The binder covered a patch of strands, loops and helices on a pentapeptide repeat-containing protein from Gaiella sp., where acidic and basic side chains lay beside small hydrophobic ones. It was an antibody Fv, and residues are numbered sequentially along each chain. Every structure, gain, loss and tie described here was computed rather than measured.

Target: DCRLDLVGLRFAKLERVVFRDCRMSECDFYEASLKDVTFERCELRGARFSGATIERVDLSACDLAGASGVDALRGARMSWDDVLANAPVFASALGIEILD

Starting design: VH: QVQLQQSDAELVKPGASVKISCKASGYTATNAIFHWVKQKPEQGLEWIGYILASYGITKYNEKFKGKATLTADKSSSTAYMQLNSLTSEDSAVYFCKMFPQMYWGQGTTLTVSS VL: DIVMTQSQKFMSTSLGNRVSVTCKASQNVNEEVAWFQQKPGQSPKTLIYSAKYRQSGVPDRFTGSGSGTDFTLTINNVQSEDLAEYFCQQNYGGSSTFGGGTKLEIK

Predicted structure:
């Protein structure tokens, strides 16, 4: 239950960390290393993941709207509802235009 | 904290239609998914379908295609389920539940009686 | 359809004991299982989602485990307020089914 809005975690090495009920809007993970990290019910709107590397990362019940660099989340695990709710972010990362 | 408020109980005649609402308050998630569930007395729970409110994207349990129609008004954070061609088999309590903040509405009792 | 089987319809226990409610899926559902508590006359309440994560506000004496086809909800140090029916639900691929429920009685 942490407030980490706009926090810079660039180049950070995070291992065996659980972020639970955290507000992390626009949190910056540029080139961070995330190993055995879980985000549970976190607000990650506008978070930046460019260049991050991950190993065994779960994102569960998170809001990733407007996040960038999400191609770095390759290999992360998300539930069906998590993928569905955040689908626009992944489409944007691939340059896919969502028609109205 | 998030609350889901459903519309009041309904008593309707066979053949009619009803529209049940589910309004989320205290909710700030960018995109919400609303699931609808049917429960008859002393019976299990049946999933009806979902709607991704911001985009109107739906998926239905095949058993409820043609029976249920899911819609949403993203500006008011309200999901709706319309049930058509009602019969006594549709008498049940209907719940909405949402994602990501996984709360359930209080339920809406539907009684279909001649 | 994926069938979720809760083989125990009724369970009895005493205050302070540990109980395990099980649920078996007819095919692999990865970790896409949730557990709900429903007290008489009330709507369900989410306890566990994605097999193992506790919903906000749920006491840590409730834990979930399992993957694939076999899932368990464990209630430690059972309290009187735990008198309820417990349901599992799979959400694999976006289509859901529920288990038949397990009613917990406390002596």
């Amino acid at each position: 239950d942490c407030r980490l809005d706009l926090v810079g975690l660039r180049f950070a090495k995070l291992e065996r960390v659980v972020f639970r009920d955290c507000r992390m809007s626009e949190c910056d993970f540029y080139e961070a290393s995330l190993k055995d990290v879980t985000f549970e019910r976190c607000e990650l709107r506008g978070a930046r993941f460019s260049g991050a590397t991950i190993e065994r990362v779960d994102l569960s019940a998170c809001d990733l709207a407007g996040a960038s660099g999400v191609d770095a989340l390759r290999g992360a695990r998300m539930s069906w509802d998590d993928v569905l709710a955040n689908a626009p972010v992944f489409a944007s990362a691939l340059g896919i235009e969502i028609l109205d | 904290q998030v609350q889901l408020q459903q519309s009041d109980a309904e008593l309707v005649k066979p053949g009619a239609s009803v529209k049940i609402s589910c309004k989320a308050s205290g909710y700030t998630a960018t995109n919400a998914i609303f699931h609808w569930v049917k429960q008859k007395p002393e019976q299990g729970l049946e999933w009806i379908g979902y709607i991704l409110a911001s985009y109107g994207i739906t998926k239905y349990n095949e058993k409820f295609k043609g029976k249920a129609t899911l819609t949403a008004d993203k500006s008011s954070s309200t999901a709706y389920m319309q049930l058509n061609s009602l019969t006594s088999e549709d008498s049940a309590v209907y719940f909405c539940k949402m994602f990501p903040q996984m709360y359930w509405g209080q339920g809406t009792t539907l009684t279909v009686s001649s | 359809d994926i069938v979720m089987t809760q083989s125990q319809k009724f369970m009895s226990t005493s205050l302070g004991n540990r109980v395990s409610v099980t649920c078996k899926a007819s095919q692999n559902v990865n970790e896409e299982v949730a557990w709900f508590q429903q007290k008489p006359g009330q709507s369900p309440k989410t306890l566990i989602y994605s097999a193992k994560y506790r919903q906000s506000g749920v006491p840590d004496r409730f834990t979930g485990s399992g993957s694939g086809t076999d899932f368990t909800l464990t209630i430690n140090n059972v309290q009187s307020e735990d008198l309820a029916e417990y349901f599992c639900q799979q959400n694999y691929g976006g289509s859901s089914t529920f288990g038949g429920g397990t009613k917990l009685e406390i002596k």

Each trial altered the baseline, meaning the best design up to that point.

The first trial made heavy-chain p.Thr30Ser, and the model predicted unaltered binding. In CDR-H1, threonine had hydrogen-bonded to target Asp63 through both side chain and backbone. Serine kept these bonds, lost the contact with target Ala65 and gained a hydrogen bond to target Arg45. The shared hydroxyl apparently mattered more than threonine's methyl group. The baseline stayed.

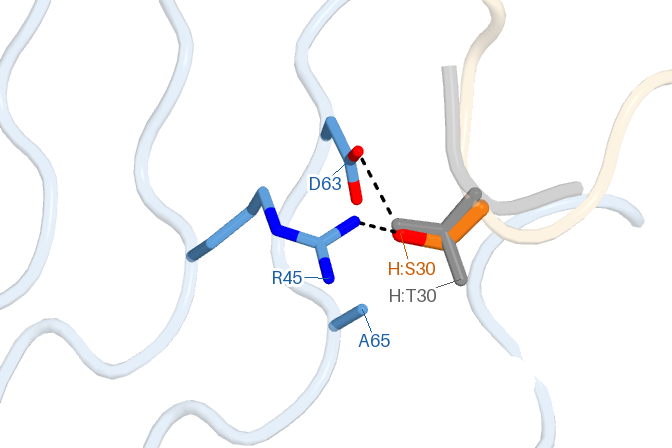
Heavy-chain p.Thr30Ser with target Arg45, Asp63 and Ala65, with the old side chain gray, the new one orange and target residues blue. The close-ups each come from a single predicted structure, whose polar contacts are dashed; the text counts only contacts that most of the models share.

Carrying light-chain p.Gly93Ala, the Fv was expected to bind no differently from the baseline. Glycine in CDR-L3 only grazed target Trp80, as did alanine, so the added methyl seemed to offer little. It was not kept.

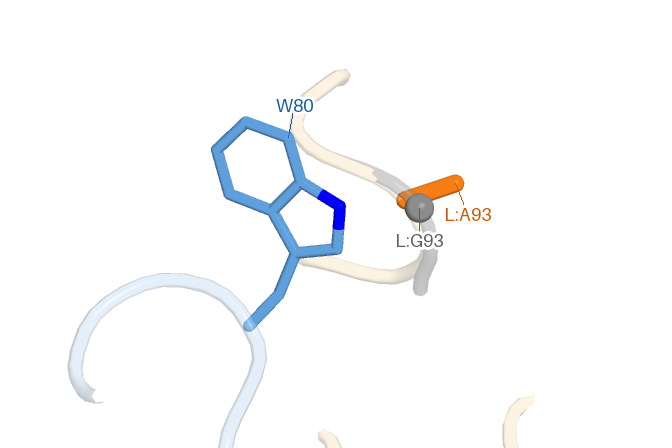
Light-chain p.Gly93Ala beside target Trp80.

Heavy-chain p.Thr30Phe + p.Leu52Phe with light-chain p.Glu32Tyr greatly hurt predicted binding. The threonine had bonded to target Asp63, the CDR-H2 leucine had rested against target Leu84, and the CDR-L1 glutamate had lain along target Ser79 and Trp80, bonding to the latter's backbone. The variant could not be placed reliably on the target. The aromatic rings may have crowded the interface, but no single change could be blamed, and all were discarded.

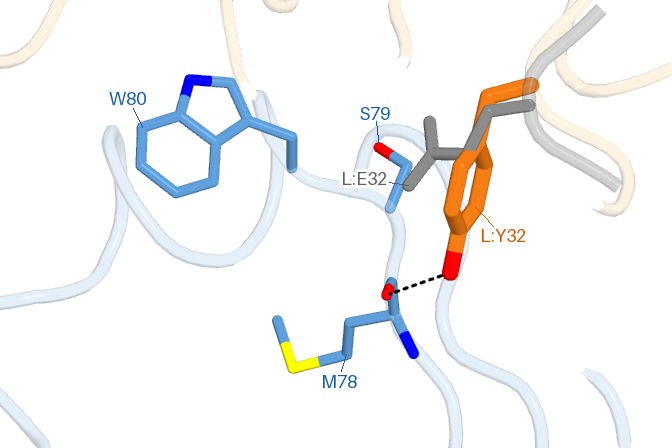
Light-chain p.Glu32Tyr with target Met78, Ser79 and Trp80.

With heavy-chain p.Phe99Met and light-chain p.Tyr53His + p.Gly94Tyr, computed binding fell far below the baseline. The CDR-H3 phenylalanine had covered target Ala61, Asp81, Asp82 and Ala85. The CDR-L2 tyrosine had spanned target Thr38, Glu40 and Ser60 and hydrogen-bonded to Asp58, while the CDR-L3 glycine only brushed target Trp80. No dependable binding arrangement emerged, so losing these broad aromatic surfaces was just one possible cause. The set was dropped.

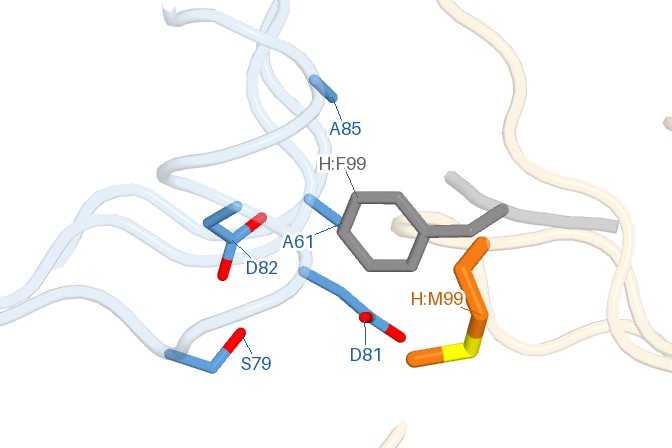
Heavy-chain p.Phe99Met with target Ala61, Ser79, Asp81, Asp82 and Ala85.

The Fv bearing heavy-chain p.His35Lys was predicted to engage the target more tightly. Histidine in CDR-H1 had hydrogen-bonded to target Asp81, and lysine made this a salt bridge. Histidine is mostly uncharged at neutral pH, so a full positive charge probably suited the carboxylate better. The gain came even though heavy-chain Thr30 lost its contacts with target Asp63 and Ala65. This design became the baseline.

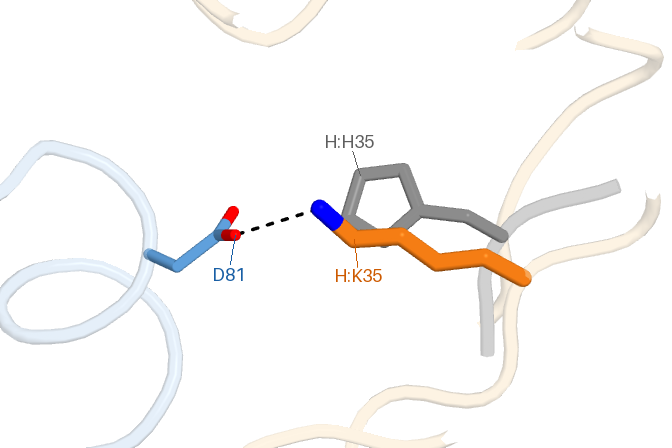
Heavy-chain p.His35Lys with target Asp81.

For light-chain p.Ser50Asp, the model indicated essentially unchanged binding. The CDR-L2 serine had scarcely reached target Ser60 and Ser79. Aspartate hydrogen-bonded to that Ser60 but put a negative charge near target Asp82, and the effects may have cancelled. Elsewhere, heavy-chain Thr30 regained target Ala65, while light-chain Glu32 lost its packing against target Trp80. The serine stayed.

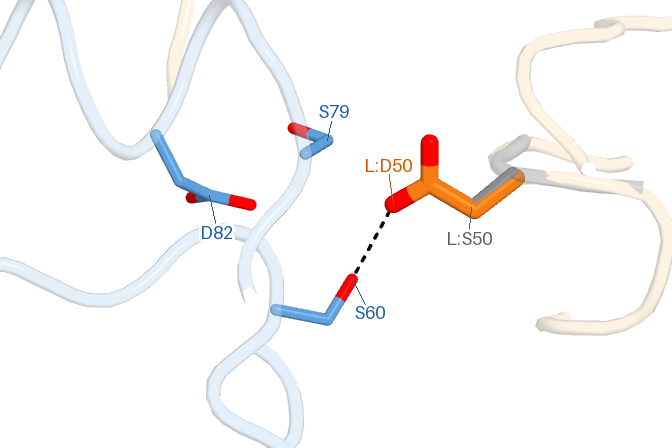
Light-chain p.Ser50Asp with target Ser60, Ser79 and Asp82.

Carrying heavy-chain p.Tyr27Arg, the Fv was predicted to be a stronger binder than the baseline. The CDR-H1 tyrosine had made no lasting target contact. Arginine formed a salt bridge with target Glu43 and lay against target Arg23, while heavy-chain Thr30 recovered its contacts with target Asp63 and Ala65. These gains apparently outweighed the nearby positive charges of target Arg23 and Arg45. The arginine joined heavy-chain Lys35 in the baseline.

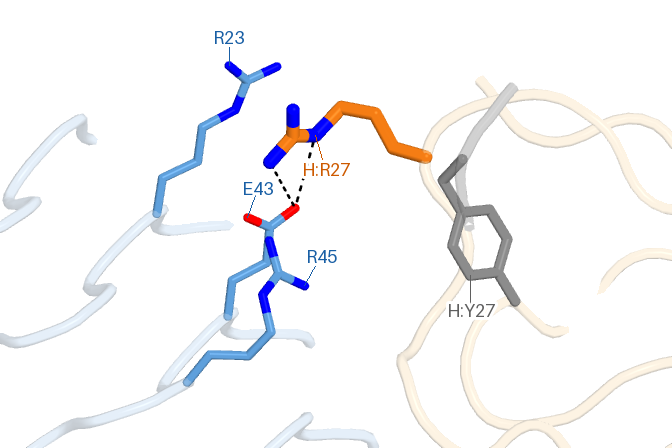
Heavy-chain p.Tyr27Arg with target Arg23, Glu43 and Arg45.

Heavy-chain p.Ala29Ile with light-chain p.Tyr53Lys + p.Arg54Tyr hurt modelled binding. In CDR-H1, isoleucine lost alanine's contact with target Asp63. In CDR-L2, lysine turned the hydrogen bond with target Asp58 into a salt bridge and still met target Glu40 and Ser60, but no longer Thr38. The new tyrosine preserved a backbone bond to target Arg41. Heavy-chain Thr30 also lost its bonds to target Asp63, and heavy-chain Arg27 its packing against target Arg23. The new salt bridge apparently could not offset these scattered losses, and the set was rejected.

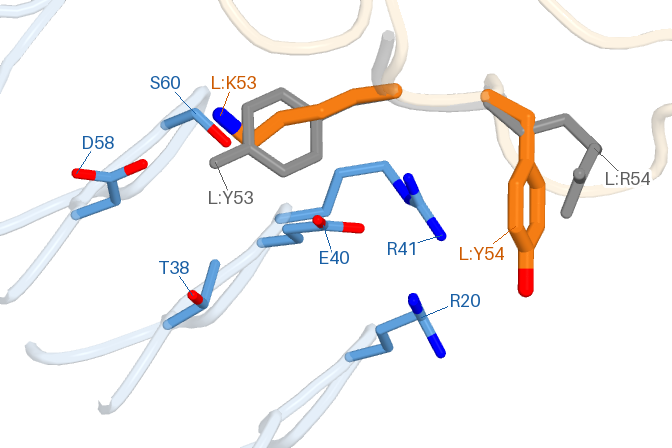
Light-chain p.Tyr53Lys + p.Arg54Tyr with target Arg20, Thr38, Glu40, Arg41, Asp58 and Ser60.

With light-chain p.Tyr49Arg, predicted binding went down. This framework tyrosine had hydrogen-bonded to target Arg41 and rested against both it and Ala61. Arginine instead bonded to target Ser60 and Ser79 and formed a salt bridge with Asp82, while heavy-chain Asn31 gained packing against target Ala85. The ring's fit against target Arg41 was probably worth more than these additions, and the tyrosine remained.

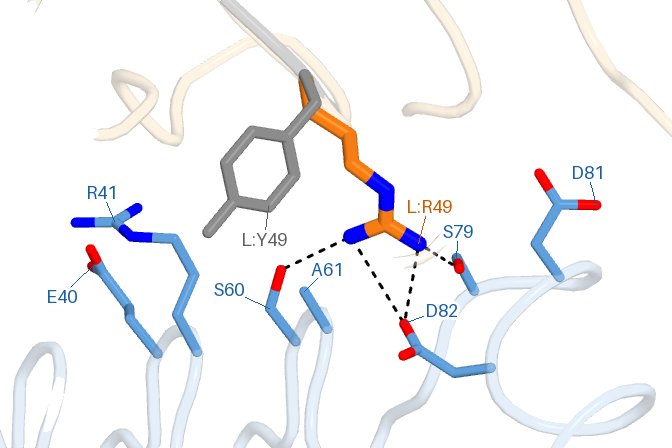
Light-chain p.Tyr49Arg with target Glu40, Arg41, Ser60, Ala61, Ser79, Asp81 and Asp82.

The Fv bearing heavy-chain p.Thr30Ser + p.Ala32Pro and light-chain p.Asn30Gly was expected to bind more tightly than the baseline. Serine again kept the bonds to target Asp63 and gave up Ala65. The other positions, in CDR-H1 and CDR-L1, made no consistent target contact before or after. Heavy-chain Ala29 also lost touch with target Asp63, and heavy-chain Tyr55 with target Ile98, so contacts did not explain the gain. Proline and glycine can alter loop shape, but neither was tested alone. All three changes were carried forward.

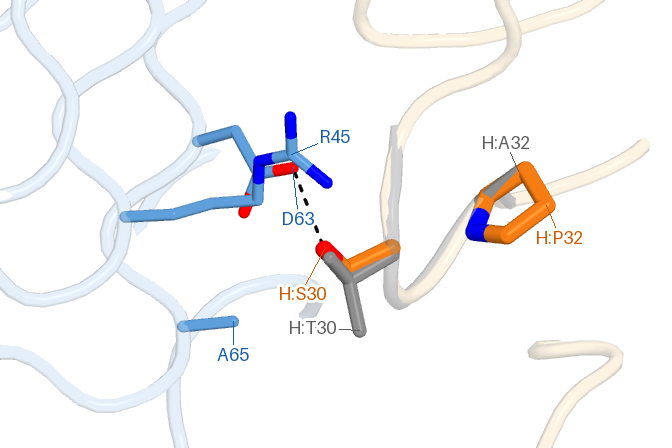
Heavy-chain p.Thr30Ser + p.Ala32Pro with target Arg45, Asp63 and Ala65.

For light-chain p.Arg54Ala, the model gave about the same binding. This CDR-L2 position bonded to target Arg41 through its backbone, which alanine did equally well, suggesting that the long side chain contributed little. The baseline stood.

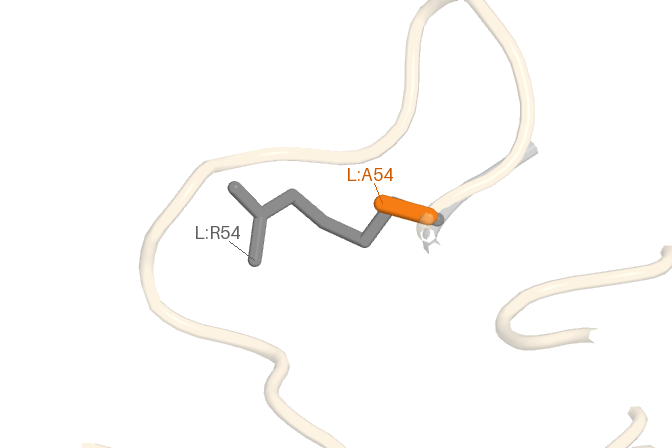
Light-chain p.Arg54Ala, with no target residue close enough to be drawn.

Carrying light-chain p.Gly93Leu, the Fv was predicted to bind much like the baseline. Leucine settled against target Trp80, which glycine had only skimmed. As with alanine, added hydrophobic bulk brought no clear benefit, perhaps because the contact was peripheral. Glycine was retained.

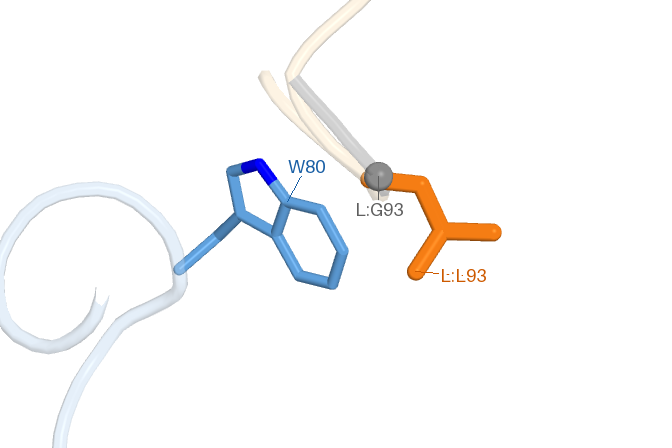
Light-chain p.Gly93Leu beside target Trp80.

The light-chain p.Arg54Gln change was neutral for computed binding. The backbone bond to target Arg41 persisted, again suggesting that the side chain mattered little. Heavy-chain Arg27 no longer sat near the like charge of target Arg45, without evident benefit. The change was not adopted.

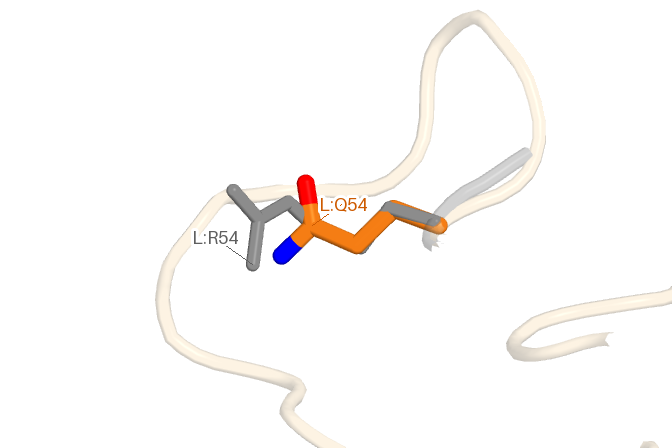
Light-chain p.Arg54Gln, with no target residue near enough to be shown.

With heavy-chain p.Ile33Thr and light-chain p.Ser56Thr + p.Gly94Leu, predicted binding dropped sharply. The CDR-H1 isoleucine had nestled against target Asp81, Leu84 and Ala85, and the smaller, polar threonine held none of them. In CDR-L2, serine had leaned on target Arg41, whereas threonine hydrogen-bonded to it and to target Asp21, also resting against the latter. The CDR-L3 leucine lost glycine's faint contact with target Trp80. Losing the isoleucine was a plausible cause, though it was not isolated. None of the changes was kept.

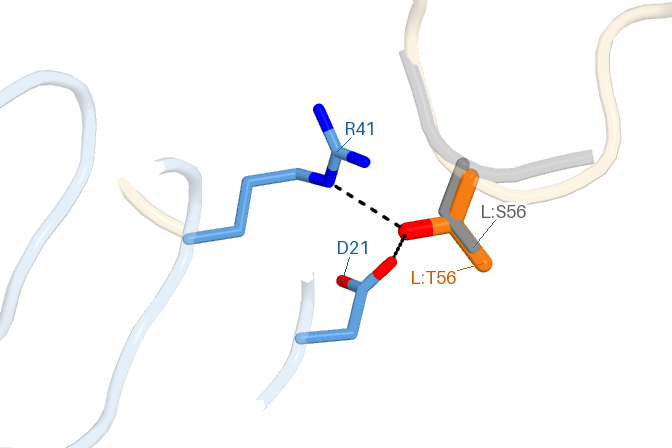
Light-chain p.Ser56Thr with target Asp21 and Arg41.

The Fv bearing heavy-chain p.Pro100Ile and light-chain p.Glu32Tyr + p.Asn91Ile was predicted to engage the target far less tightly. The CDR-H3 proline had rested on target Ala61, the glutamate had bonded to the backbone of target Trp80, and the CDR-L3 asparagine had bonded to target Asp81. The variant's placement was too uncertain to show new contacts. Isoleucine cannot replace asparagine's side-chain hydrogen bonds, which may have contributed. Light-chain p.Glu32Tyr had now appeared in two heavily penalized sets, but never alone. The baseline was unchanged.

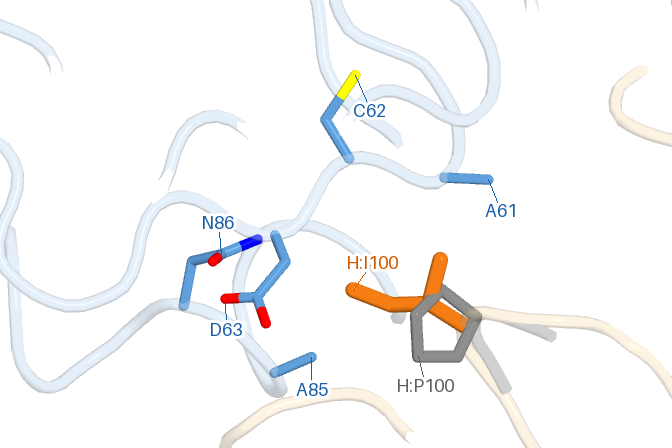
Heavy-chain p.Pro100Ile with target Ala61, Cys62, Asp63, Ala85 and Asn86.

The best design overall carried heavy-chain p.Tyr27Arg + p.Thr30Ser + p.Ala32Pro + p.His35Lys and light-chain p.Asn30Gly. Its predicted binding was far better than that of the starting design, and its interface was modelled with confidence.

Final design: VH: QVQLQQSDAELVKPGASVKISCKASGRTASNPIFKWVKQKPEQGLEWIGYILASYGITKYNEKFKGKATLTADKSSSTAYMQLNSLTSEDSAVYFCKMFPQMYWGQGTTLTVSS VL: DIVMTQSQKFMSTSLGNRVSVTCKASQNVGEEVAWFQQKPGQSPKTLIYSAKYRQSGVPDRFTGSGSGTDFTLTINNVQSEDLAEYFCQQNYGGSSTFGGGTKLEIK

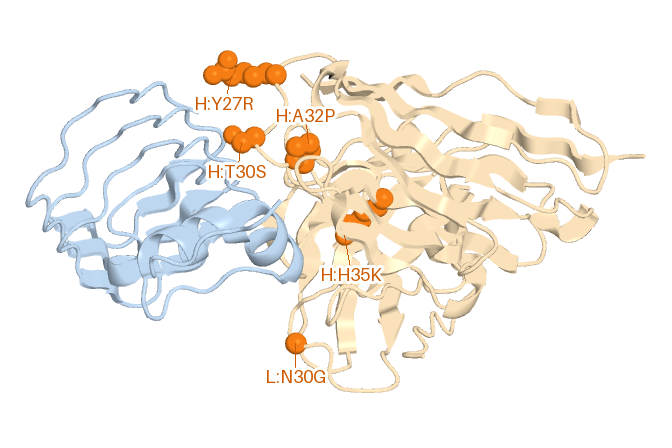
The whole final complex, with the target pale blue, the binder pale orange and side chains that differ from the start as orange spheres.

Against this target, the predictions favored positive side chains at heavy-chain positions 35 and 27, paired with target Asp81 and Glu43, and a small hydroxyl at heavy-chain position 30 for target Asp63. Heavy-chain Pro32 and light-chain Gly30 were favored only as part of a set. Around the target helix bearing Leu84 and Ala85, the best models retained hydrophobic heavy-chain Ile33, Leu52 and Phe99, with heavy-chain Pro100 against target Ala61. They also kept aromatic light-chain Tyr49 and Tyr53 over target Arg41 and the neighboring strands, and polar light-chain Glu32 and Asn91 for the target's Trp80 backbone and Asp81. Among these retained residues, only light-chain Tyr49 was tested alone. Light-chain positions 50, 54 and 93 tolerated their single changes without gain. The predictions argued against trading established packing for a new salt bridge, and against replacing several well-seated residues at once.